A binder for this site on the plasmid pRiA4b ORF-3-like protein of Cyanobacteriota has a mixed surface to match. Aromatic and aliphatic side chains lie among arginines, aspartates and glycine-rich loops, so the binder must cover nonpolar patches without stranding charged groups. All structures and binding changes here are computed, and none has been measured at the bench.

The target sequence is: MANDRIYQVKLTLTDSEPSIWRRLLVSANTSLEELHRIVQIAMGWQNLSSYHYRIGKQRSDTEPCLLQMPLNEIIRDDLVRFCYVYDLRDGWFHTIEVEMILPADPQGNYPHCVTGELRCPPEGCGGIWGYNELLEILDDPDDPQHLVRWDEVGGDFDPEYFDLGLVNMQLHSG

The starting minibinder, 77 residues long, is: GPNDFYLKVVENDDGSLSLIRVENGEQIGPPLIITDEDKIEFLLDVLPSEDDDDVKDILRSFAPDLPDDFRVIRELR

Predicted starting complex, target first:
């Protein structure tokens, strides 16, 4: 019974403003390594860089065995929130917070993304500050980098774009 | 162009960090305040290696408008 539980988690890109986030349904048996892949899909990233978790005083970059632990061995009454860091150079810090614990729906398909907001920043853009700087440059035709930056993002960049259907298609096919 | 650029990292009394960009003795813009505990611990872990180019690239994700070459100054409160 406990092993068929589903965690509803909120994944938030730390210090993003307006807030960039996803709400996910994942099995309580999901390992931290599996969670990394789920996060990559939900954020639209290509798993090209290193990652680690920061959980209370523990870190998976110094204690790699944490990556094999399932969420139900990590989440406790006094620890329902932890940090996921992707790409040490860009420094994409995320808060992962357990919002609810639910019974599995026999008709459900997990992992599943319930909803989310905003486009995740492109990999390589320099973290939250690099992304904010990119957005300012894209919005200012007089900036010396305006045309170069638009070319780098492909000439069509929408910071509010989020395709829930595509995310779920990818989550369910994995 | 500026000849002397520092990123000053100040640990505040409440445990937060202030990142202050200084160019030729003049503060550029307001302090950037970091209150997220995981970011604070991460940044303090990387600061002892501030001469490493990889570490300086990481610091660009914490503060905007850093030049190609800069120094890092750490002040504890």
């Amino acid at each position: 019974m406990a092993n068929d539980r589903i965690y509803q988690v909120k994944l938030t890109l730390t210090d993003s403003e307006p807030s960039i986030w996803r709400r996910l349904l994942v099995s309580a048996n999901t390992s931290l390594e599996e969670l990394h892949r789920i996060v990559q899909i939900a954020m639209g990233w290509q798993n090209l860089s290193s990652y680690h978790y920061r959980i209370g005083k523990q870190r998976s970059d110094t204690e790699p065995c944490l990556l094999q632990m399932p969420l139900n061995e990590i989440i406790r009454d006094d620890l329902v929130r932890f940090c996921y860091v992707y790409d040490l150079r860009d420094g994409w810090f995320h808060t992962i917070e357990v919002e609810m614990i639910l019974p599995a729906d026999p008709q459900g398909n997990y992992p599943h993304c319930v909803t989310g907001e905003l486009r995740c920043p492109p990999e390589g853009c320099g973290g939250i500050w690099g992304y904010n700087e990119l957005l300012e440059i894209l919005d200012d035709p007089d900036d010396p980098q305006h045309l170069v930056r638009w070319d780098e993002v492909g000439g069509d960049f929408d910071p509010e774009y989020f395709d829930l259907g595509l995310v779920n298609m990818q989550l369910h096919s994995g | 162009g500026p000849n002397d650029f520092y990123l000053k990292v100040v640990e505040n009394d409440d445990g937060s960090l202030s990142l202050i960009r200084v160019e030729n003795g003049e503060q550029i813009g307001p302090p950037l305040i970091i209150t997220d505990e995981d970011k604070i611990e991460f940044l303090l872990d990387v600061l002892p290696s501030e001469d490493d180019d990889d570490v300086k690239d990481i610091l660009r994700s914490f503060a905007p408008d850093l030049p190609d070459d800069f120094r890092v100054i750490r002040e504890l409160r």

In the starting model, the binder's first helix lies against the target's Phe93 and reaches its Asp15, Arg54 and Arg59. The second helix follows the target loop from Leu88 to Asp90, while binder residues Leu32 and Pro64 touch the target's Trp129. Each round alters the parent sequence, meaning the best binder so far.

Round 1 combines K39R and A63V. Lys39, in the first helix, packs against the target's Thr14 and Phe93 and forms a salt bridge with its Asp15, while Ala63, in a loop, only grazes the target's Trp129. The result is a large predicted loss, with no reliable pose. Arginine keeps the charge and valine adds branched bulk, but their effects cannot be separated here.

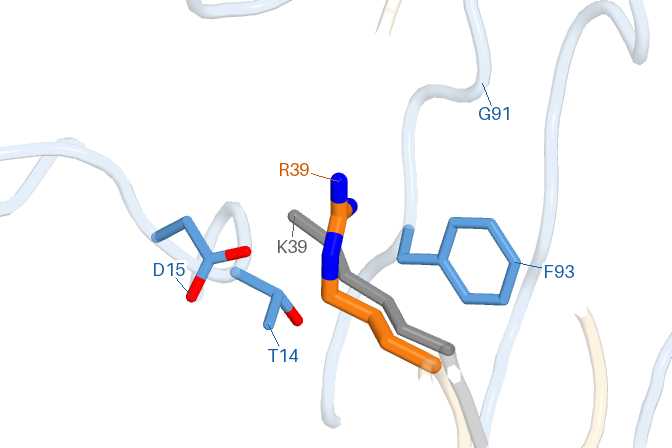
K39R beside target residues Thr14, Asp15, Gly91 and Phe93, with the old side chain gray, the new one orange and the target's residues blue. Each close-up shows one of several predicted models, with close polar atoms joined by dashes; a bond that most other predictions lack is treated as absent in the text.

Round 2 pairs D36Y with K39L. The loop residue Asp36 rests on the target's Thr14, which Lys39 also touches. This variant is predicted to bind far worse and cannot be placed with confidence. Leucine gives up the salt bridge to the target's Asp15, a plausible cost, though the bulky tyrosine may contribute.

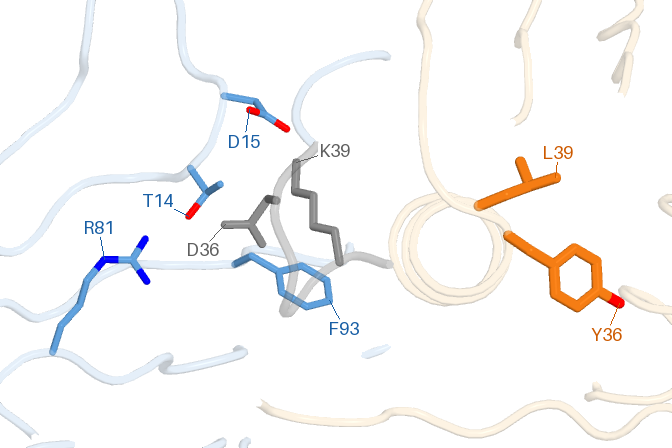
D36Y and K39L laid onto the parent's pose, near target residues Thr14, Asp15, Arg81 and Phe93.

K39D stands alone in round 3, reversing the charge that faces the target's Asp15. The calculation strongly disfavors it and settles on no clear binding mode. Repulsion between carboxylates is a likely cause, along with a side chain too short to lie across the target's Phe93.

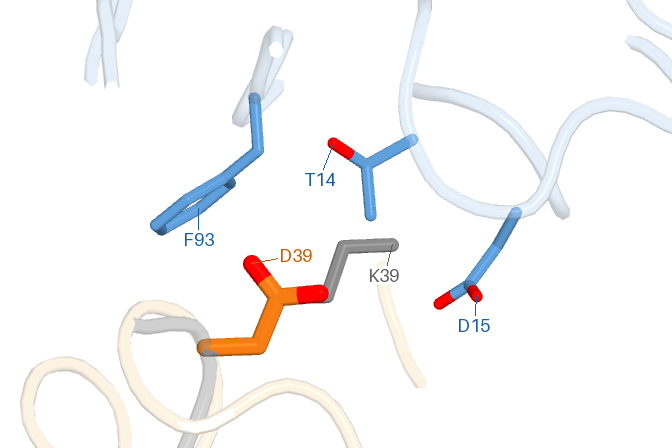
K39D laid onto the parent's pose, with target residues Thr14, Asp15 and Phe93.

Round 4 tries D38E and A63E. Asp38, in the first helix, packs against Cys83 and Phe93 on the target's strands, and Ala63 sits at the edge of the target's Trp129. Together the replacements are predicted to diminish binding sharply, leaving the pose uncertain. Either glutamate could be too long for its place, or carry an unwelcome charge there.

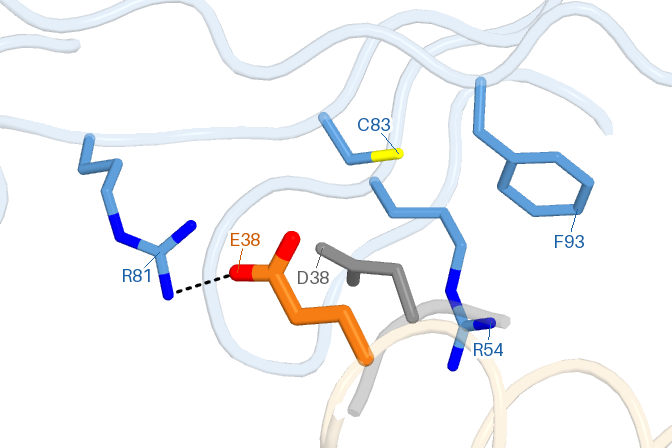
D38E among target residues Arg54, Arg81, Cys83 and Phe93.

In round 5, K39N puts a neutral amide in place of the lysine that spans the target's Thr14, Asp15 and Phe93. It is predicted to be strongly deleterious, and no dependable pose emerges. Since asparagine carries no negative charge, repulsion is unlikely to be the whole story at this position. Losing lysine's positive charge, its reach or both appears costly in itself.

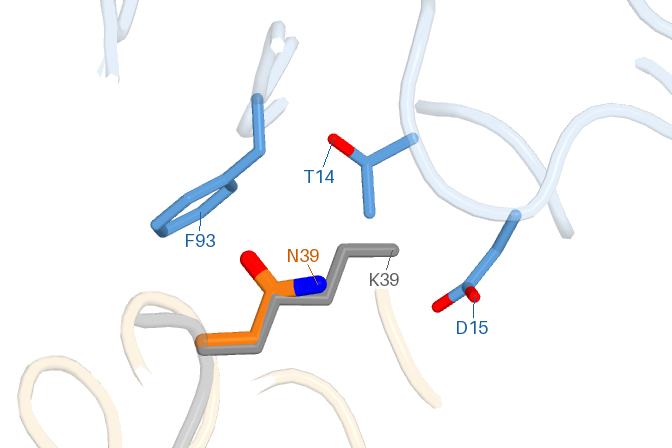
K39N laid onto the parent's pose, facing target residues Thr14, Asp15 and Phe93.

Round 6 introduces D38N and F62Y. Asp38 lies on the target's Cys83 and Phe93. Phe62, in the second helix, also packs against Phe93 and makes a backbone hydrogen bond to the target's Trp129. The pair brings a predicted gain and enters the parent sequence. Asn38 keeps the old contacts and adds the target's Arg54. Tyr62 retains the backbone bond but leaves Phe93, and the binder's Asp45 loses its salt bridge to Arg54. A neutral amide may suit the largely nonpolar patch better than a carboxylate, although neither replacement can be credited separately.

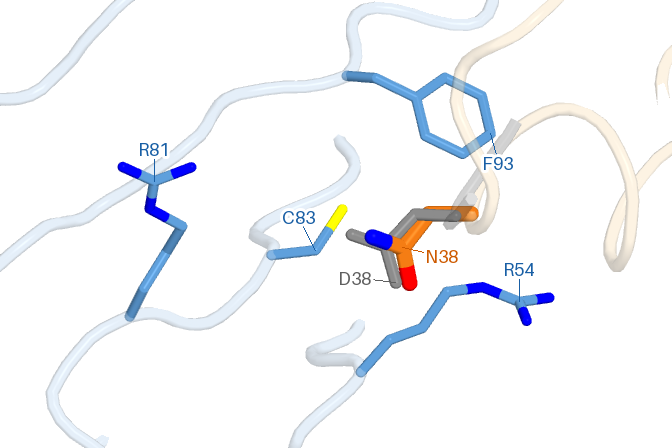
D38N with target residues Arg54, Arg81, Cys83 and Phe93.

Round 7 applies K39R by itself to the new parent, whose lysine still contacts the target's Thr14, Asp15 and Phe93. It is predicted to boost binding greatly and is carried forward. Arg39 holds the salt bridge to Asp15, packs against Asp15, Phe93 and the target's Trp129, and donates a hydrogen bond to the backbone of the target's Gly91. The binder's Ile34 and Tyr62 now pack on Trp129 too, while its Ser61 and Tyr62 lose their backbone bonds to the target. The broad, flat guanidinium probably succeeds by serving several polar partners while lying against aromatic rings. The loss in round 1 may therefore reflect A63V, or the absence of the round 6 replacements.

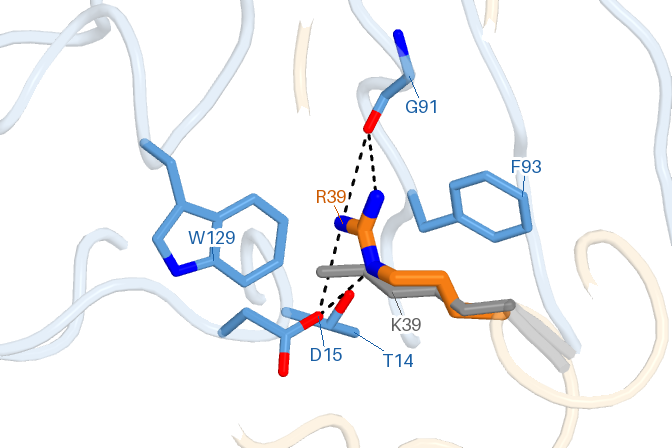
K39R amid target residues Thr14, Asp15, Gly91, Phe93 and Trp129.

I34F and R39H make up round 8. Ile34, on a binder strand, packs against the target's Trp129, and Arg39 links that ring with the target's Asp15, Gly91 and Phe93. Predicted binding falls steeply, and the model cannot place the binder reliably. Histidine is shorter than arginine and mostly uncharged, so it probably cannot span those partners. Phenylalanine may also crowd the tryptophan.

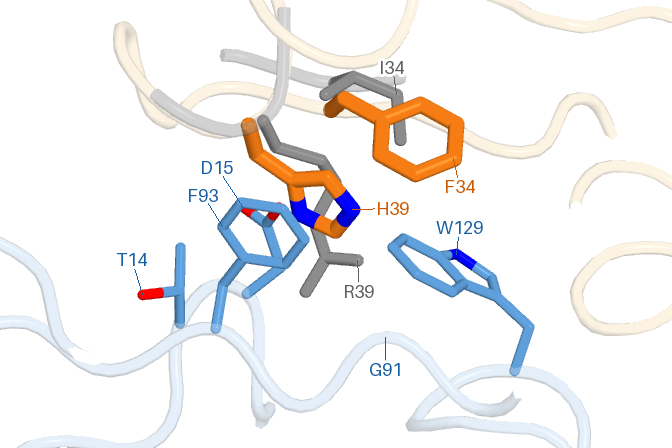
R39H and I34F near target residues Thr14, Asp15, Gly91, Phe93 and Trp129.

Round 9 changes the same two neighbors of the target's Trp129, using I34L and R39M. The calculation heavily disfavors this pair, and the pose is unresolved. Methionine is long and flexible but can replace neither the salt bridge nor the hydrogen bond to the target's Gly91. Leucine's different branching remains a possible second cause.

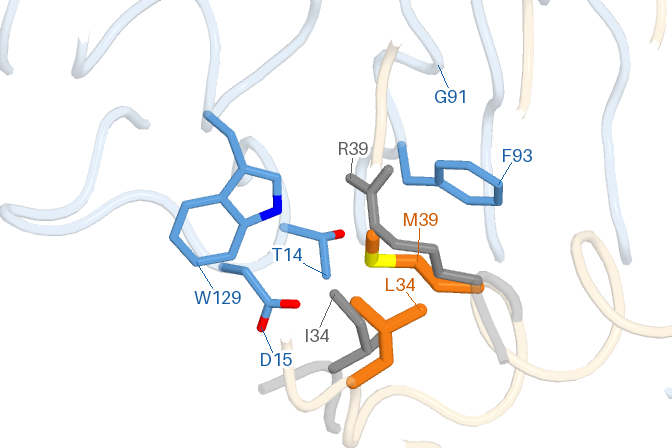
R39M and I34L near target residues Thr14, Asp15, Gly91, Phe93 and Trp129.

Round 10 couples R39K with E41L, replacing the arginine paired with the target's Asp15 and the first-helix glutamate paired with the target's Arg54. A large predicted loss follows, with no trustworthy complex. Returning to lysine presumably undoes the gain of round 7, and leucine removes a charge that complements the target.

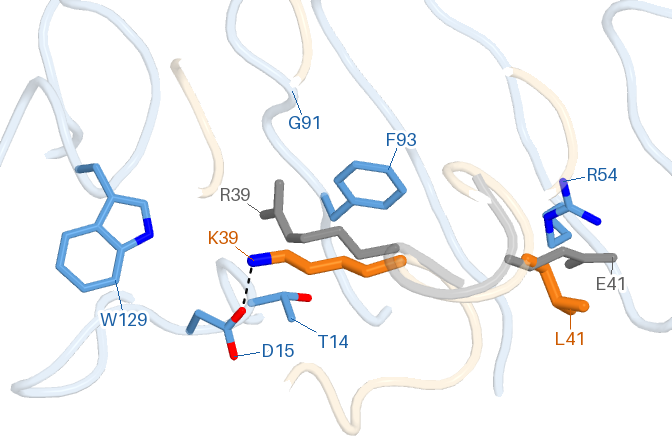
R39K and E41L with target residues Thr14, Asp15, Arg54, Gly91, Phe93 and Trp129.

In round 11 the replacements are L32R and E50A. Leu32, on the same strand as Ile34, packs against the target's Trp129, whereas the loop residue Glu50 has no lasting contact with the target. The variant is predicted to bind better and becomes the parent sequence. Arg32 stays on Trp129, Ala50 makes no steady contact, and the binder's Pro64 gains the target's Gly130. A cation against the indole ring could be favorable, but so could trimming the binder's negative charge, and the contacts do not decide between them.

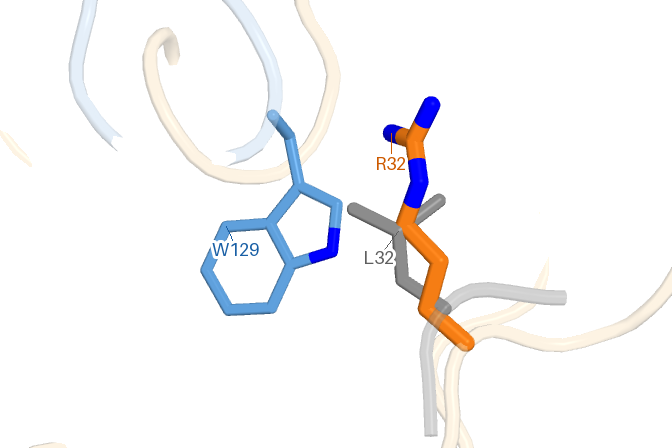
L32R next to the target's Trp129.

Round 12 tests R32Y with Y62M, at two positions that both pack against the target's Trp129. The combination is predicted to be highly deleterious and yields no convincing pose. It removes a cation from one contact and an aromatic ring from the other, and either might matter to the tryptophan.

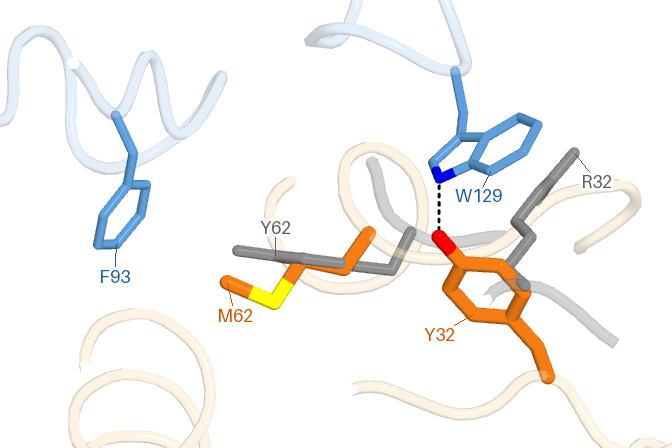
Y62M and R32Y beside target residues Phe93 and Trp129.

Round 13 brings in R39W and E41W. In the current parent, Arg39 hydrogen-bonds to the target's Thr14 in addition to its earlier contacts, and Glu41 pairs with the target's Arg54. The calculation comes out strongly against the variant, whose placement is uncertain. Large rings probably cannot make up for the lost salt bridges, and they may not fit.

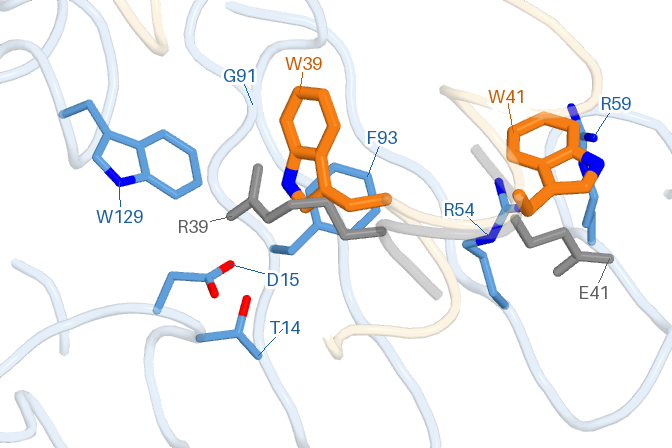
R39W and E41W laid onto the parent's pose, with target residues Thr14, Asp15, Arg54, Arg59, Gly91, Phe93 and Trp129.

E41D, in round 14, shortens the acid that forms a salt bridge with the target's Arg54. It is predicted to be about neutral, so the parent sequence stays. Asp41 makes only glancing contact with Arg54. The close salt bridge thus seems dispensable, at least while a negative charge remains nearby.

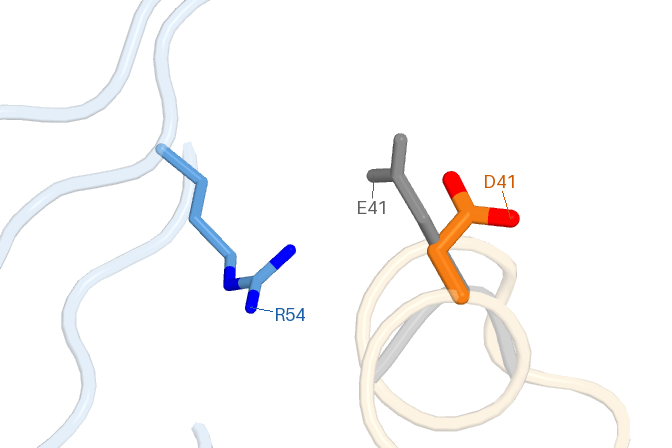
E41D opposite the target's Arg54.

Round 15 joins R32K and D36S. Arg32 lies on the target's Trp129, and Asp36 on its Thr14. The variant is predicted to bind much worse. Lys32 still packs against the tryptophan, while Ser36 scarcely reaches the threonine. Such modest contact changes do not explain so large a loss, though lysine lacks arginine's flat stacking surface and serine offers less to pack with.

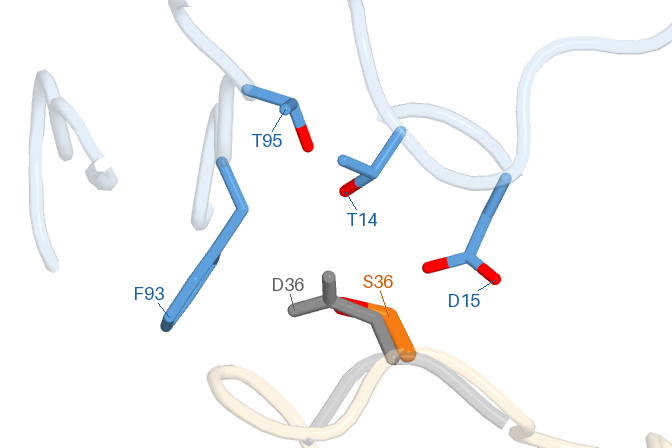
D36S near target residues Thr14, Asp15, Phe93 and Thr95.

Round 16 consists of D36E and F42L. Asp36 touches the target's Thr14, and Phe42, in the first helix, packs against the target's Leu88 and Phe93. These replacements are predicted to diminish binding severely, and no firm pose is found. Leucine may underfill the nonpolar patch, or the longer acid may sit badly near the target's Asp15.

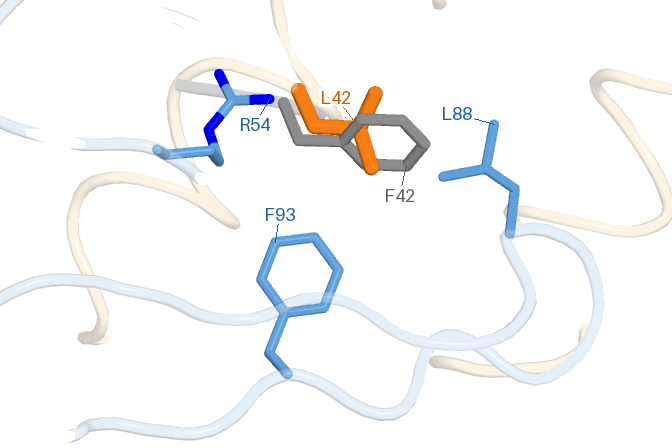
F42L laid onto the parent's pose, with target residues Arg54, Leu88 and Phe93.

Round 17 makes N38L and R39E. Asn38 contacts the target's Arg54, Cys83 and Phe93, and Arg39 ties together its Thr14, Asp15, Gly91, Phe93 and Trp129. The predicted loss is large, and the binding mode is left in doubt. As in round 3, an acid facing Asp15 is the likely problem, which leaves the effect of leucine unknown.

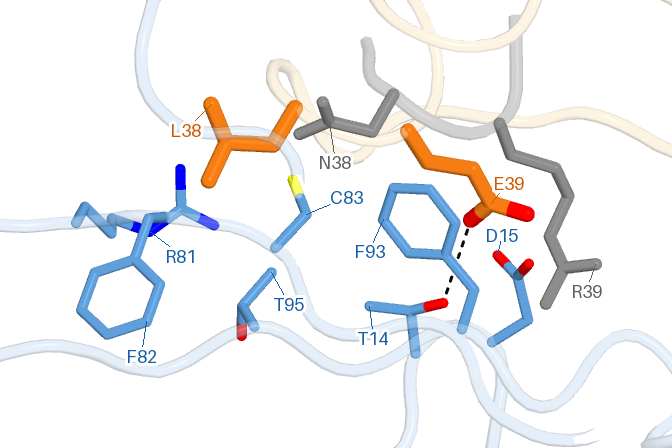
R39E and N38L among target residues Thr14, Asp15, Arg81, Phe82, Cys83, Phe93 and Thr95.

The best design overall comes from round 11 and carries L32R, D38N, K39R, E50A and F62Y. It has a confidently modelled interface and is predicted to bind far better than the starting minibinder.

Its sequence is: GPNDFYLKVVENDDGSLSLIRVENGEQIGPPRIITDENRIEFLLDVLPSADDDDVKDILRSYAPDLPDDFRVIRELR

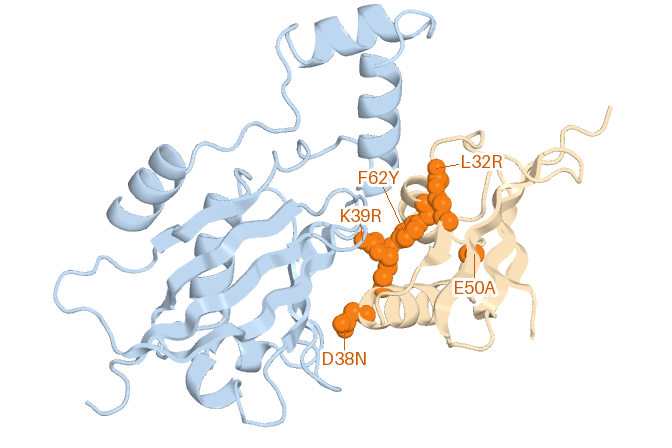
The final complex, with the target pale blue, the binder pale orange and the side chains that differ from the start as orange spheres.

For this target, the predictions most clearly favor arginine at binder position 39, where it can pair with the target's Asp15, hydrogen-bond to Thr14 and Gly91, and pack against Phe93 and Trp129. They also favor surrounding Trp129 with the binder's Arg32, Ile34, Tyr62 and Pro64, and placing a neutral Asn38 over the target's Cys83 and Phe93. The support for Arg32, Asn38 and Tyr62 comes from paired replacements, so it is less direct.

The preferred model also covers the target's Leu88 with the binder's nonpolar Phe42 and Ile58. Acids at binder positions 41, 45 and 57 meet the target's Arg54, Arg59 and Arg89, respectively, with glutamate and aspartate about equal at 41. The calculation disfavors every variant with an acidic or uncharged residue at position 39. It also disfavors those that alter Ile34, Asp36, Phe42 or Ala63, although none of these positions is tested alone.